Side-chain swaps in a nanobody directed at an Enterococcus DUF1659 protein

A helical leucine, surrounded in the starting model by side chains from the binder's loops and framework, was the most distinctive residue of this site on the target, a DUF1659 domain-containing protein from Enterococcus. The binder was a 126-residue nanobody (VHH). All structures and binding outcomes described here were computed, and none was measured.

Target sequence: MKTHVSTNLAVTFLEPGKERLTKQKFNNSIENPVEADVLTFGRAFSQLLPEDVAYNSVIETKEVEYTE

Starting nanobody: QVQLQESGGGLVQPGSSLRLSCAASGFTFSDYDMHWVRQAPGKGPEWVSIISVKLRFANYATSVKGRFSISRDNPSKTLYLQMNSLRPEDSAVYYCARLADDPRRPVNIFHDPAYRGQGTQVTVSS

Modelled complex:
């Protein structure tokens, strides 16, 4: 039996002077969000970031459990 | 024509609770993700919380997770922030915000009041 456990998103961005991306996590999204909605969300969230912070991407992480 | 008006702030002691409200008009409230942001004196703006329509989640900045709860009532076009276990570092002007429809413009919404209200002051001090 396959069971969806969670779908989480992370908006990634690069802060000035940093070499690694920073992630802002968003937990408990709906299962299988539509790509267009995910990208719209990420671009929209970038409006809340300081002007010198560069929006990069949204990462989707899905957890699924298999049991007998 | 987007109008947002925050209320419910005040001066409280550490450990107290407050409930903020944001009255919305001039747009189809139920279609939009809504945010709380805050700004303390001498600091840059800080994102606090989101309630998302299409992704159907509520999420929080690490500094407030477990203490704050965002909610909305679509019939009354009202956004809420329940703030529990308040700390002095939570002292700020709190704004509700609706993001711009076209995010491709290089516009910081903290500099454009059309996308946020005038704010409500929360002061947590002993």
């Amino acid at each position: 039996m396959k069971t969806h456990v969670s779908t989480n998103l992370a908006v990634t961005f690069l802060e000035p002077g940093k070499e690694r991306l920073t992630k802002q996590k968003f937990n408990n999204s709906i299962e299988n969000p539509v790509e267009a909605d995910v990208l719209t969300f990420g671009r929209a969230f970038s409006q809340l970031l300081p002007e010198d912070v560069a929006y990069n991407s949204v990462i989707e992480t899905k957890e699924v459990e298999y049991t007998e | 024509q987007v109008q947002l008006q925050e209320s419910g702030g005040g001066l409280v002691q550490p450990g107290s609770s407050l409930r903020l409200s944001c009255a919305a008009s001039g747009f189809t409230f139920s279609d939009y993700d809504m945010h709380w942001v805050r700004q303390a004196p001498g600091k840059g703006p800080e994102w606090v919380s989101i309630i998302s329509v299409k992704l159907r989640f509520a999420n929080y900045a690490t500094s407030v997770k477990g203490r704050f709860s965002i909610s909305r009532d679509n019939p009354s076009k009202t956004l809420y922030l329940q703030m529990n276990s308040l700390r002095p570092e939570d002292s700020a002007v709190y704004y509700c915000a609706r993001l711009a429809d076209d995010p491709r413009r290089p516009v910081n919404i903290f500099h454009d009041p059309a996308y946020r209200g005038q704010g409500t002051q929360v002061t947590v001090s002993s």

Residues were numbered sequentially along each chain, not by an antibody scheme. That leucine, target Leu48, met binder His35, Val37, Trp47, Leu99, Ile109 and Phe110. The binder's CDR2 covered target Phe26 and Phe41 and the loop from Asn27 to Ile30. A script made each variant from the running best, initially the starting design, and swaps were carried forward only if the prediction improved.

The K54H and N108S variant was predicted to bind more weakly than the running best. In CDR2, Lys54 had formed a salt bridge with target Asp37, whereas the shorter, mostly neutral histidine only grazed Asp37 and Ile30. Position 108 in CDR3 stayed at the fringe of target Gln47, so the lost charge pair was the likelier cause.

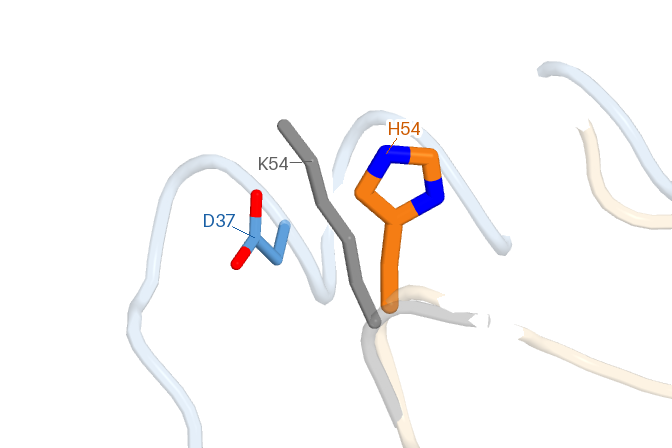
K54H beside target Asp37, with the old side chain in gray, the new one in orange and the target in blue. Dashes in these pictures mark polar contacts in a single prediction; the text counts only contacts that most of the models share.

Per the model, binding moved downward from the running best after D33E and A100M. In CDR1, Asp33 had brushed target Phe41, and the longer glutamate also brushed Ala44, perhaps bringing charge too near a nonpolar surface. Met100 kept the hydrogen bond that Ala100 had made to target Gln47, a backbone contact that needed no larger side chain.

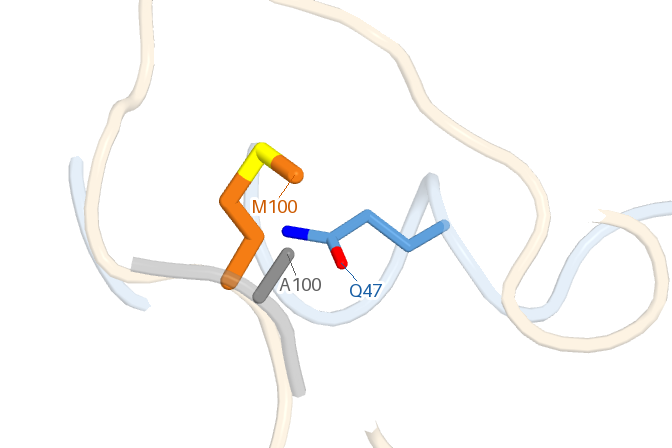
A100M with target Gln47.

In the modelled complex, R56Q with L99T was an affinity-enhancing change. Gln56 lay against target Ile30 as arginine had, and Thr99 retained leucine's contacts with target Ala44 and Leu48, although binder Trp47 lost its packing on Leu48. Less charge in CDR2 or less bulk against the helix may have helped, but the contacts did not explain the gain. Both swaps were carried forward.

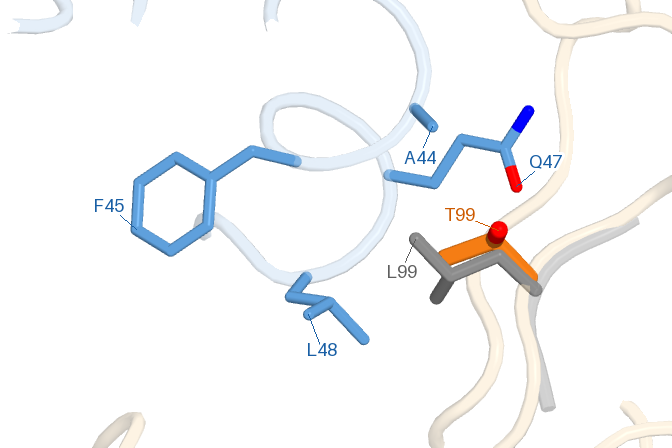
L99T among target Ala44, Phe45, Gln47 and Leu48.

With the running best as the baseline, L55N and P103E sharply lowered predicted affinity. Binder Leu55 had rested on target Leu9 and Phe41 while sharing a backbone hydrogen bond with Ile30, and binder Pro103 had rested on target Thr40 and Arg43. The variant could not be placed reliably, leaving its contacts unknown. A polar amide in leucine's hydrophobic niche was a plausible cause, as was the loss of a loop-stiffening proline.

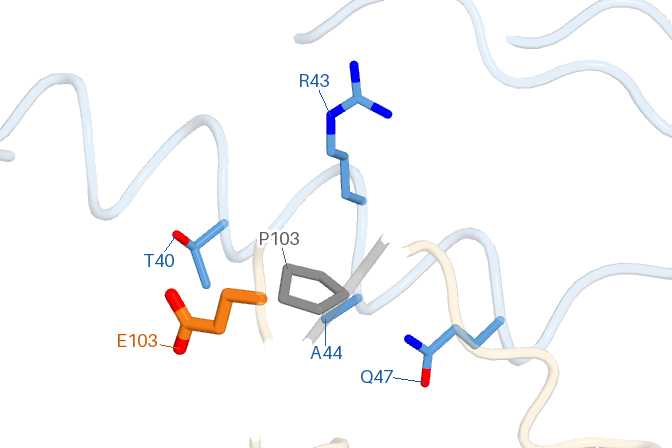
P103E, overlaid on the earlier design's pose, with target Thr40, Arg43, Ala44 and Gln47.

The affinity of the F57Y and R104E variant was estimated to be lower than that of the running best. Binder Phe57 had fitted against target Phe26, Asn28, Ser29 and Phe41, but tyrosine merely skimmed Asn28, suggesting that the recess did not accommodate its hydroxyl. Packing on target Ile30 passed from binder Gln56 to Leu55. Position 104 remained marginal to target Arg43 despite its newly complementary charge.

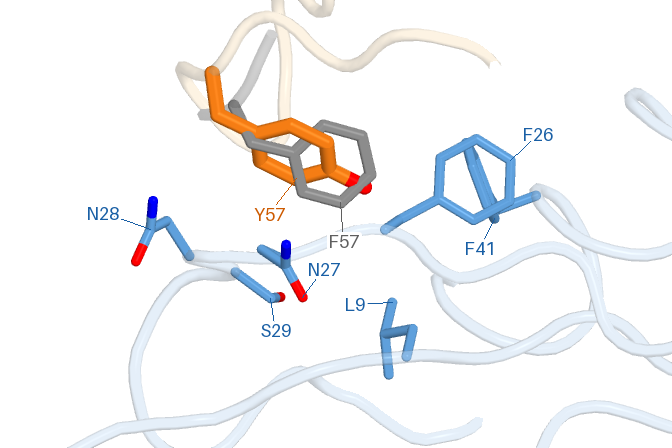
F57Y with target Leu9, Phe26, Asn27, Asn28, Ser29 and Phe41.

Against the running best, I50L with L55I was computed to be weaker. Binder Leu50 kept the contacts with target Phe26 and Phe41. Ile55 preserved those of leucine and added target Ser29, Asp37 and Val38. Touching more of the target thus brought no net benefit, possibly because the altered branching of these CDR2 side chains strained the fit.

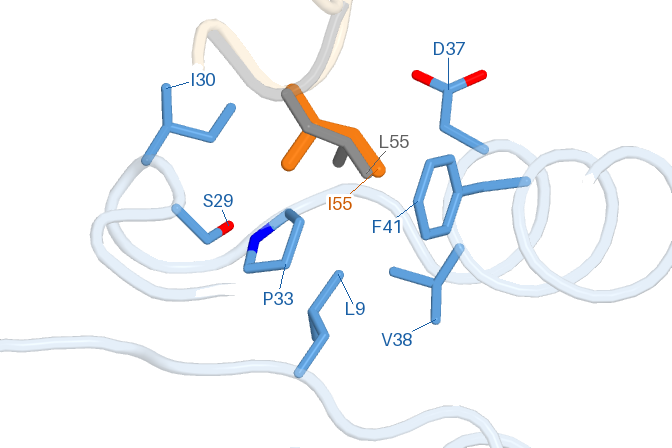
L55I with target Leu9, Ser29, Ile30, Pro33, Asp37, Val38 and Phe41.

After T99S and V107L, modelled binding fell relative to the running best. Serine, lacking threonine's methyl group, gave up target Ala44 and Leu48. Leu107 settled against target Gln47, which valine had only grazed, and the backbone hydrogen bond to Gln47 shifted from binder Ala100 to Arg105. The nonpolar contact lost at position 99 may have outweighed the new packing.

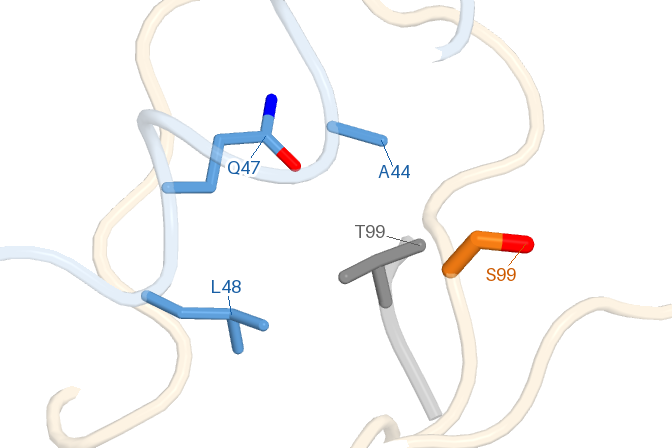
T99S with target Ala44, Gln47 and Leu48.

D102N with R104G was predicted to be an affinity-enhancing change. In CDR3, Asp102 had lightly touched target Gln47 and Arg104 had lightly touched target Arg43, while neither replacement held a lasting contact. Removing a positive charge near Arg43 could have eased repulsion, although the earlier variant containing R104E had also removed it and fared worse. Glycine might instead have relaxed the loop. Both swaps joined the running best.

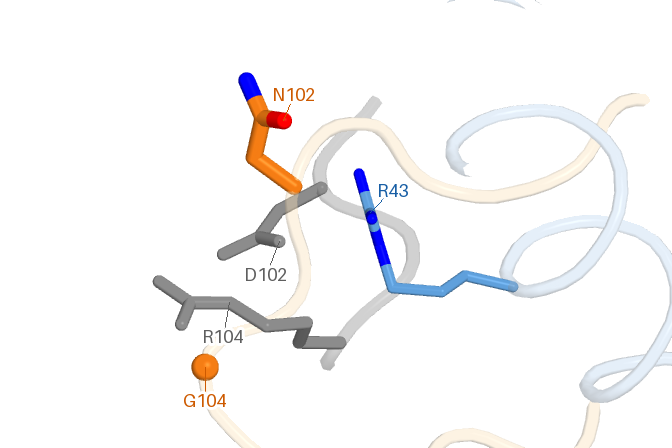
D102N and R104G with target Arg43.

H35W and F57K lowered computed affinity far below the running best. His35 in CDR1 had packed against target Leu48, and Phe57 had filled the recess by target Phe26 and Phe41. No trustworthy arrangement emerged for the variant. Tryptophan may have crowded Leu48, and lysine would have put a charge between aromatic rings, so either swap could have been responsible.

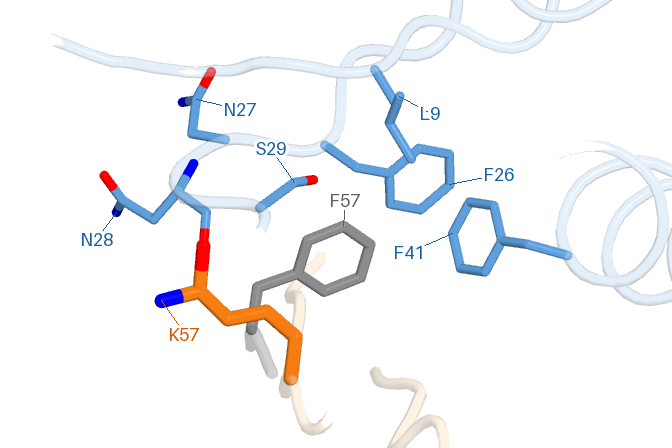
F57K with target Leu9, Phe26, Asn27, Asn28, Ser29 and Phe41.

For the P103Q and D112N variant, estimated affinity was higher than that of the running best. Pro103 had by then only skimmed target Gln47, and neither Gln103 nor either residue at 112 engaged the target steadily. Elsewhere, framework Val37 and Trp47 gained packing on target Leu48, and binder Pro106 reached target Arg43. Binder Thr99 released target Ala44 and Gln47, and Ala100 lost its hydrogen bond. The benefit therefore seemed indirect, perhaps a reseating of CDR3, and both swaps were kept.

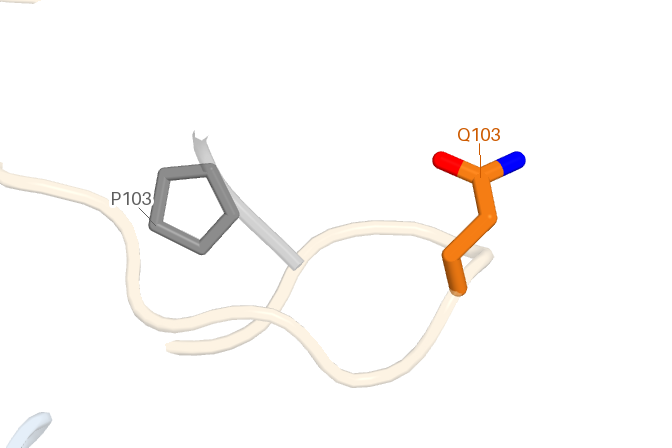
P103Q, with the old binder overlaid on the new pose and no target residue near enough to draw.

Q56L with N59Q was predicted to be far weaker than the running best. Leu56 still lay on target Ile30. Gln59 kept asparagine's contact with target Phe26 and its hydrogen bond to the Asn27 backbone, and added packing on Asn27. However, the salt bridge from binder Lys54 to target Asp37 disappeared, suggesting that locally acceptable swaps had disturbed CDR2 as a whole.

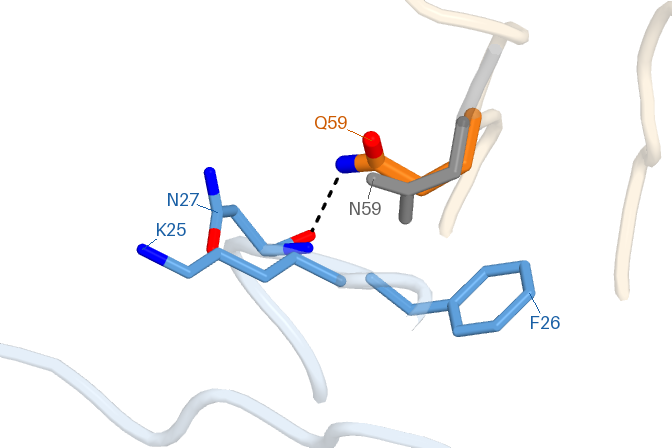
N59Q with target Lys25, Phe26 and Asn27.

In the model, F57W and F110D moved binding steeply downward from the running best. Trp57 kept phenylalanine's partners and added target Leu9 and Asn27, but binder Leu55 lost Leu9, as though displaced by the larger ring. In CDR3, Asp110 abandoned the contact Phe110 had made with target Leu48, and Asn108 stopped packing on target Gln47. A carboxylate is a poor cover for leucine, so the tryptophan could not be blamed alone.

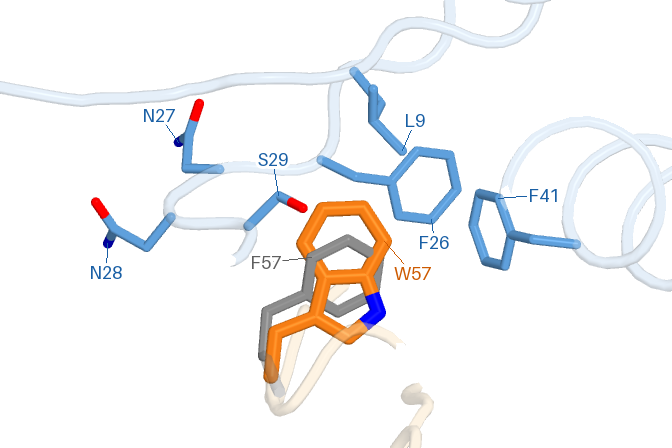
F57W with target Leu9, Phe26, Asn27, Asn28, Ser29 and Phe41.

T99V with F110G was a strongly affinity-reducing change in the computed complex. Val99 reached target Ala44 and Gln47 as well as threonine's partner, Leu48. Gly110, however, had no side chain to offer Leu48. Binder Val37 and Trp47 also came away from that residue, and Pro106 left target Arg43. This second large loss involving Phe110 suggested that its ring helped hold the hydrophobic cluster together.

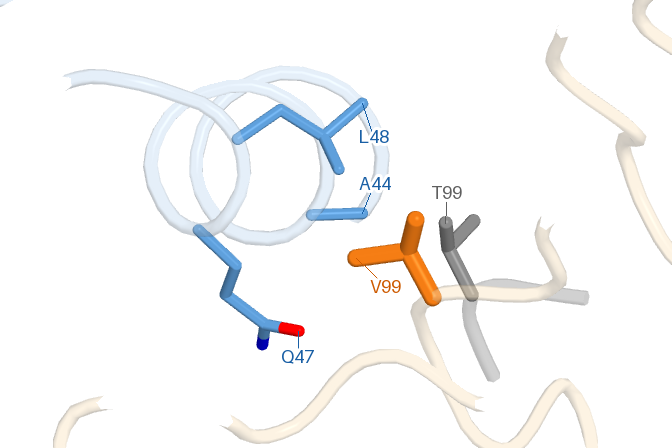
T99V with target Ala44, Gln47 and Leu48.

Relative to the running best, V107L and H111F greatly lowered predicted affinity. Both turned glancing contacts into packing, Leu107 on target Gln47 and Phe111 on target Glu51. Binder Thr99 and Ala100 recovered their earlier helix contacts, while Val37 and Trp47 lost target Leu48 and Pro106 lost target Arg43. Larger nonpolar groups on this polar rim may have levered the framework away.

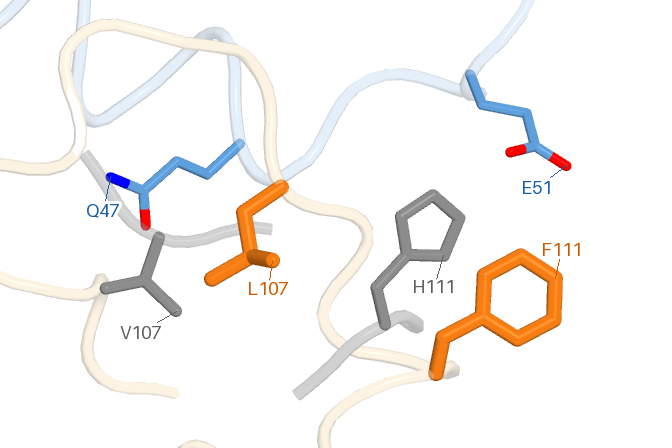
H111F and V107L with target Gln47 and Glu51, the old binder overlaid on the new pose.

The F57L and P106N variant's affinity was estimated to be far below that of the running best. Leu57 retained target Phe26, Asn28 and Ser29 but no longer reached Phe41, and Asn106 lost proline's hold on target Arg43 and Ala44. Binder Thr99 and Ala100 regained helix contacts, while Val37 and Asn108 lost packing there. Each swap removed nonpolar contact, and both probably contributed.

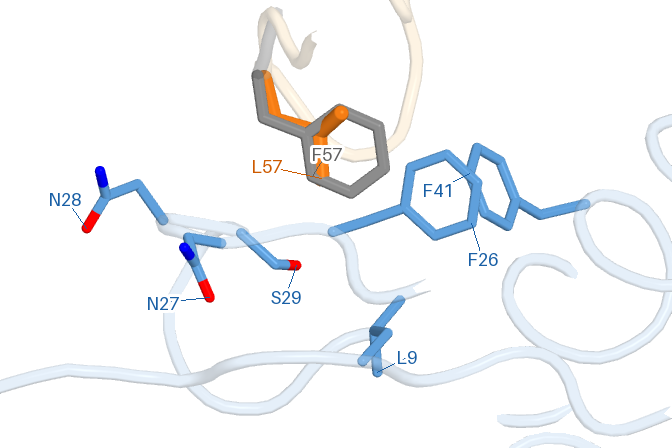
F57L with target Leu9, Phe26, Asn27, Asn28, Ser29 and Phe41.

Compared with the running best, N59E with V107Y was modelled as much weaker. Glu59 kept asparagine's contacts and added a hydrogen bond to target Asn27, and Tyr107 leaned on target Gln47, which valine had only brushed. Yet binder Trp47, Leu55 and Phe57 lost target Leu48, Leu9 and Asn28, respectively. Gains at the edge apparently came at the expense of central packing.

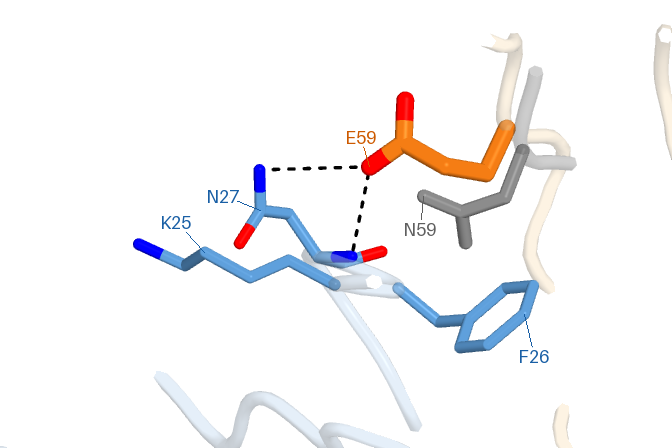
N59E with target Lys25, Phe26 and Asn27.

Predicted binding dropped far beneath the running best after I109D and H111I. Binder Ile109 had pressed against target Leu48, whereas aspartate only grazed Gln47, and Ile111 lost histidine's faint contact with target Glu51. The binder's Lys54 salt bridge and Asn108 packing also vanished. Placing a charge in the cluster around Leu48 was the most plausible cause.

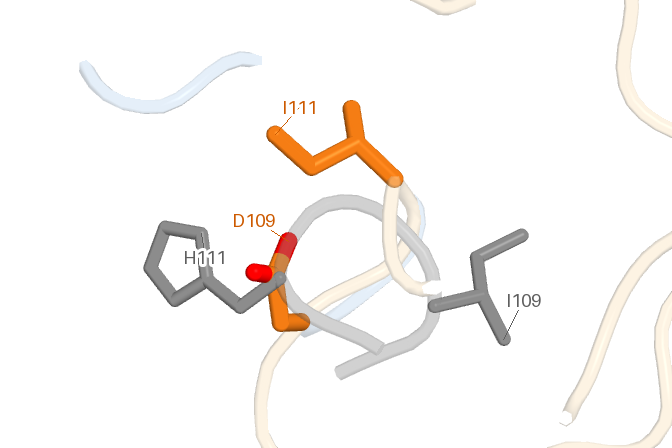
I109D and H111I, with the old binder overlaid on the new pose and no target residue near enough to draw.

Q56R with A100G was computed to be an affinity-reducing change. The restored arginine lay on target Ile30 just as glutamine had, and neither residue at 100 made a stable contact. Packing on target Gln47 passed from binder Asn108 to Pro106. The result fitted a preference for glutamine at 56, but glycine could equally have loosened CDR3, and the contacts did not settle the matter.

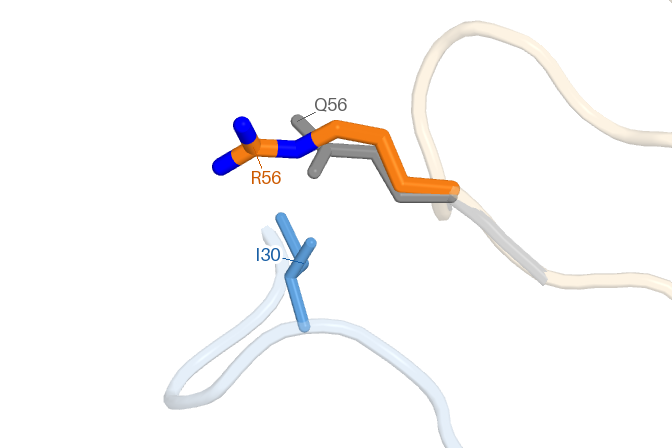
Q56R with target Ile30.

The best design overall carried R56Q, L99T, D102N, P103Q, R104G and D112N. It was predicted to bind far better than the starting nanobody, and its interface was modelled with confidence.

Final nanobody: QVQLQESGGGLVQPGSSLRLSCAASGFTFSDYDMHWVRQAPGKGPEWVSIISVKLQFANYATSVKGRFSISRDNPSKTLYLQMNSLRPEDSAVYYCARTADNQGRPVNIFHNPAYRGQGTQVTVSS

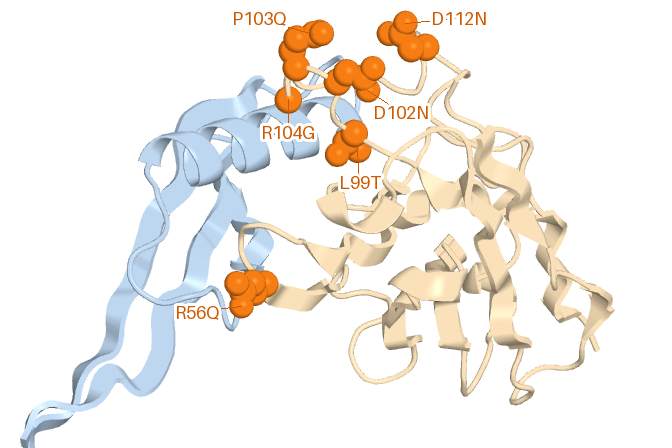
The whole final complex, with the target in pale blue, the binder in pale orange and the side chains that differ from the start as orange spheres.

Taken together, the predictions favored a binder that kept two hydrophobic patches covered, although paired swaps left each residue's role an inference. Target Leu48 was best enclosed by nonpolar Ile109 and Phe110, with His35, Val37, Trp47 and a compact threonine at 99. Around target Phe26 and Phe41, the preferred set was Ile50, Leu55 and Phe57, and variants with tyrosine, tryptophan, leucine or lysine at 57 all fared worse. The favored polar anchors were Lys54 for target Asp37, Asn59 for the target Asn27 backbone and Asn108 for target Gln47, with Pro106 resting on the helix.

Predicted gains came with neutral polar residues or glycine, mostly at peripheral CDR3 positions. The predictions argued against putting charge into either hydrophobic patch, shrinking Phe110, breaking the salt bridge, or adding bulk at binder positions 107 and 111 for the sake of new contacts on the polar rim.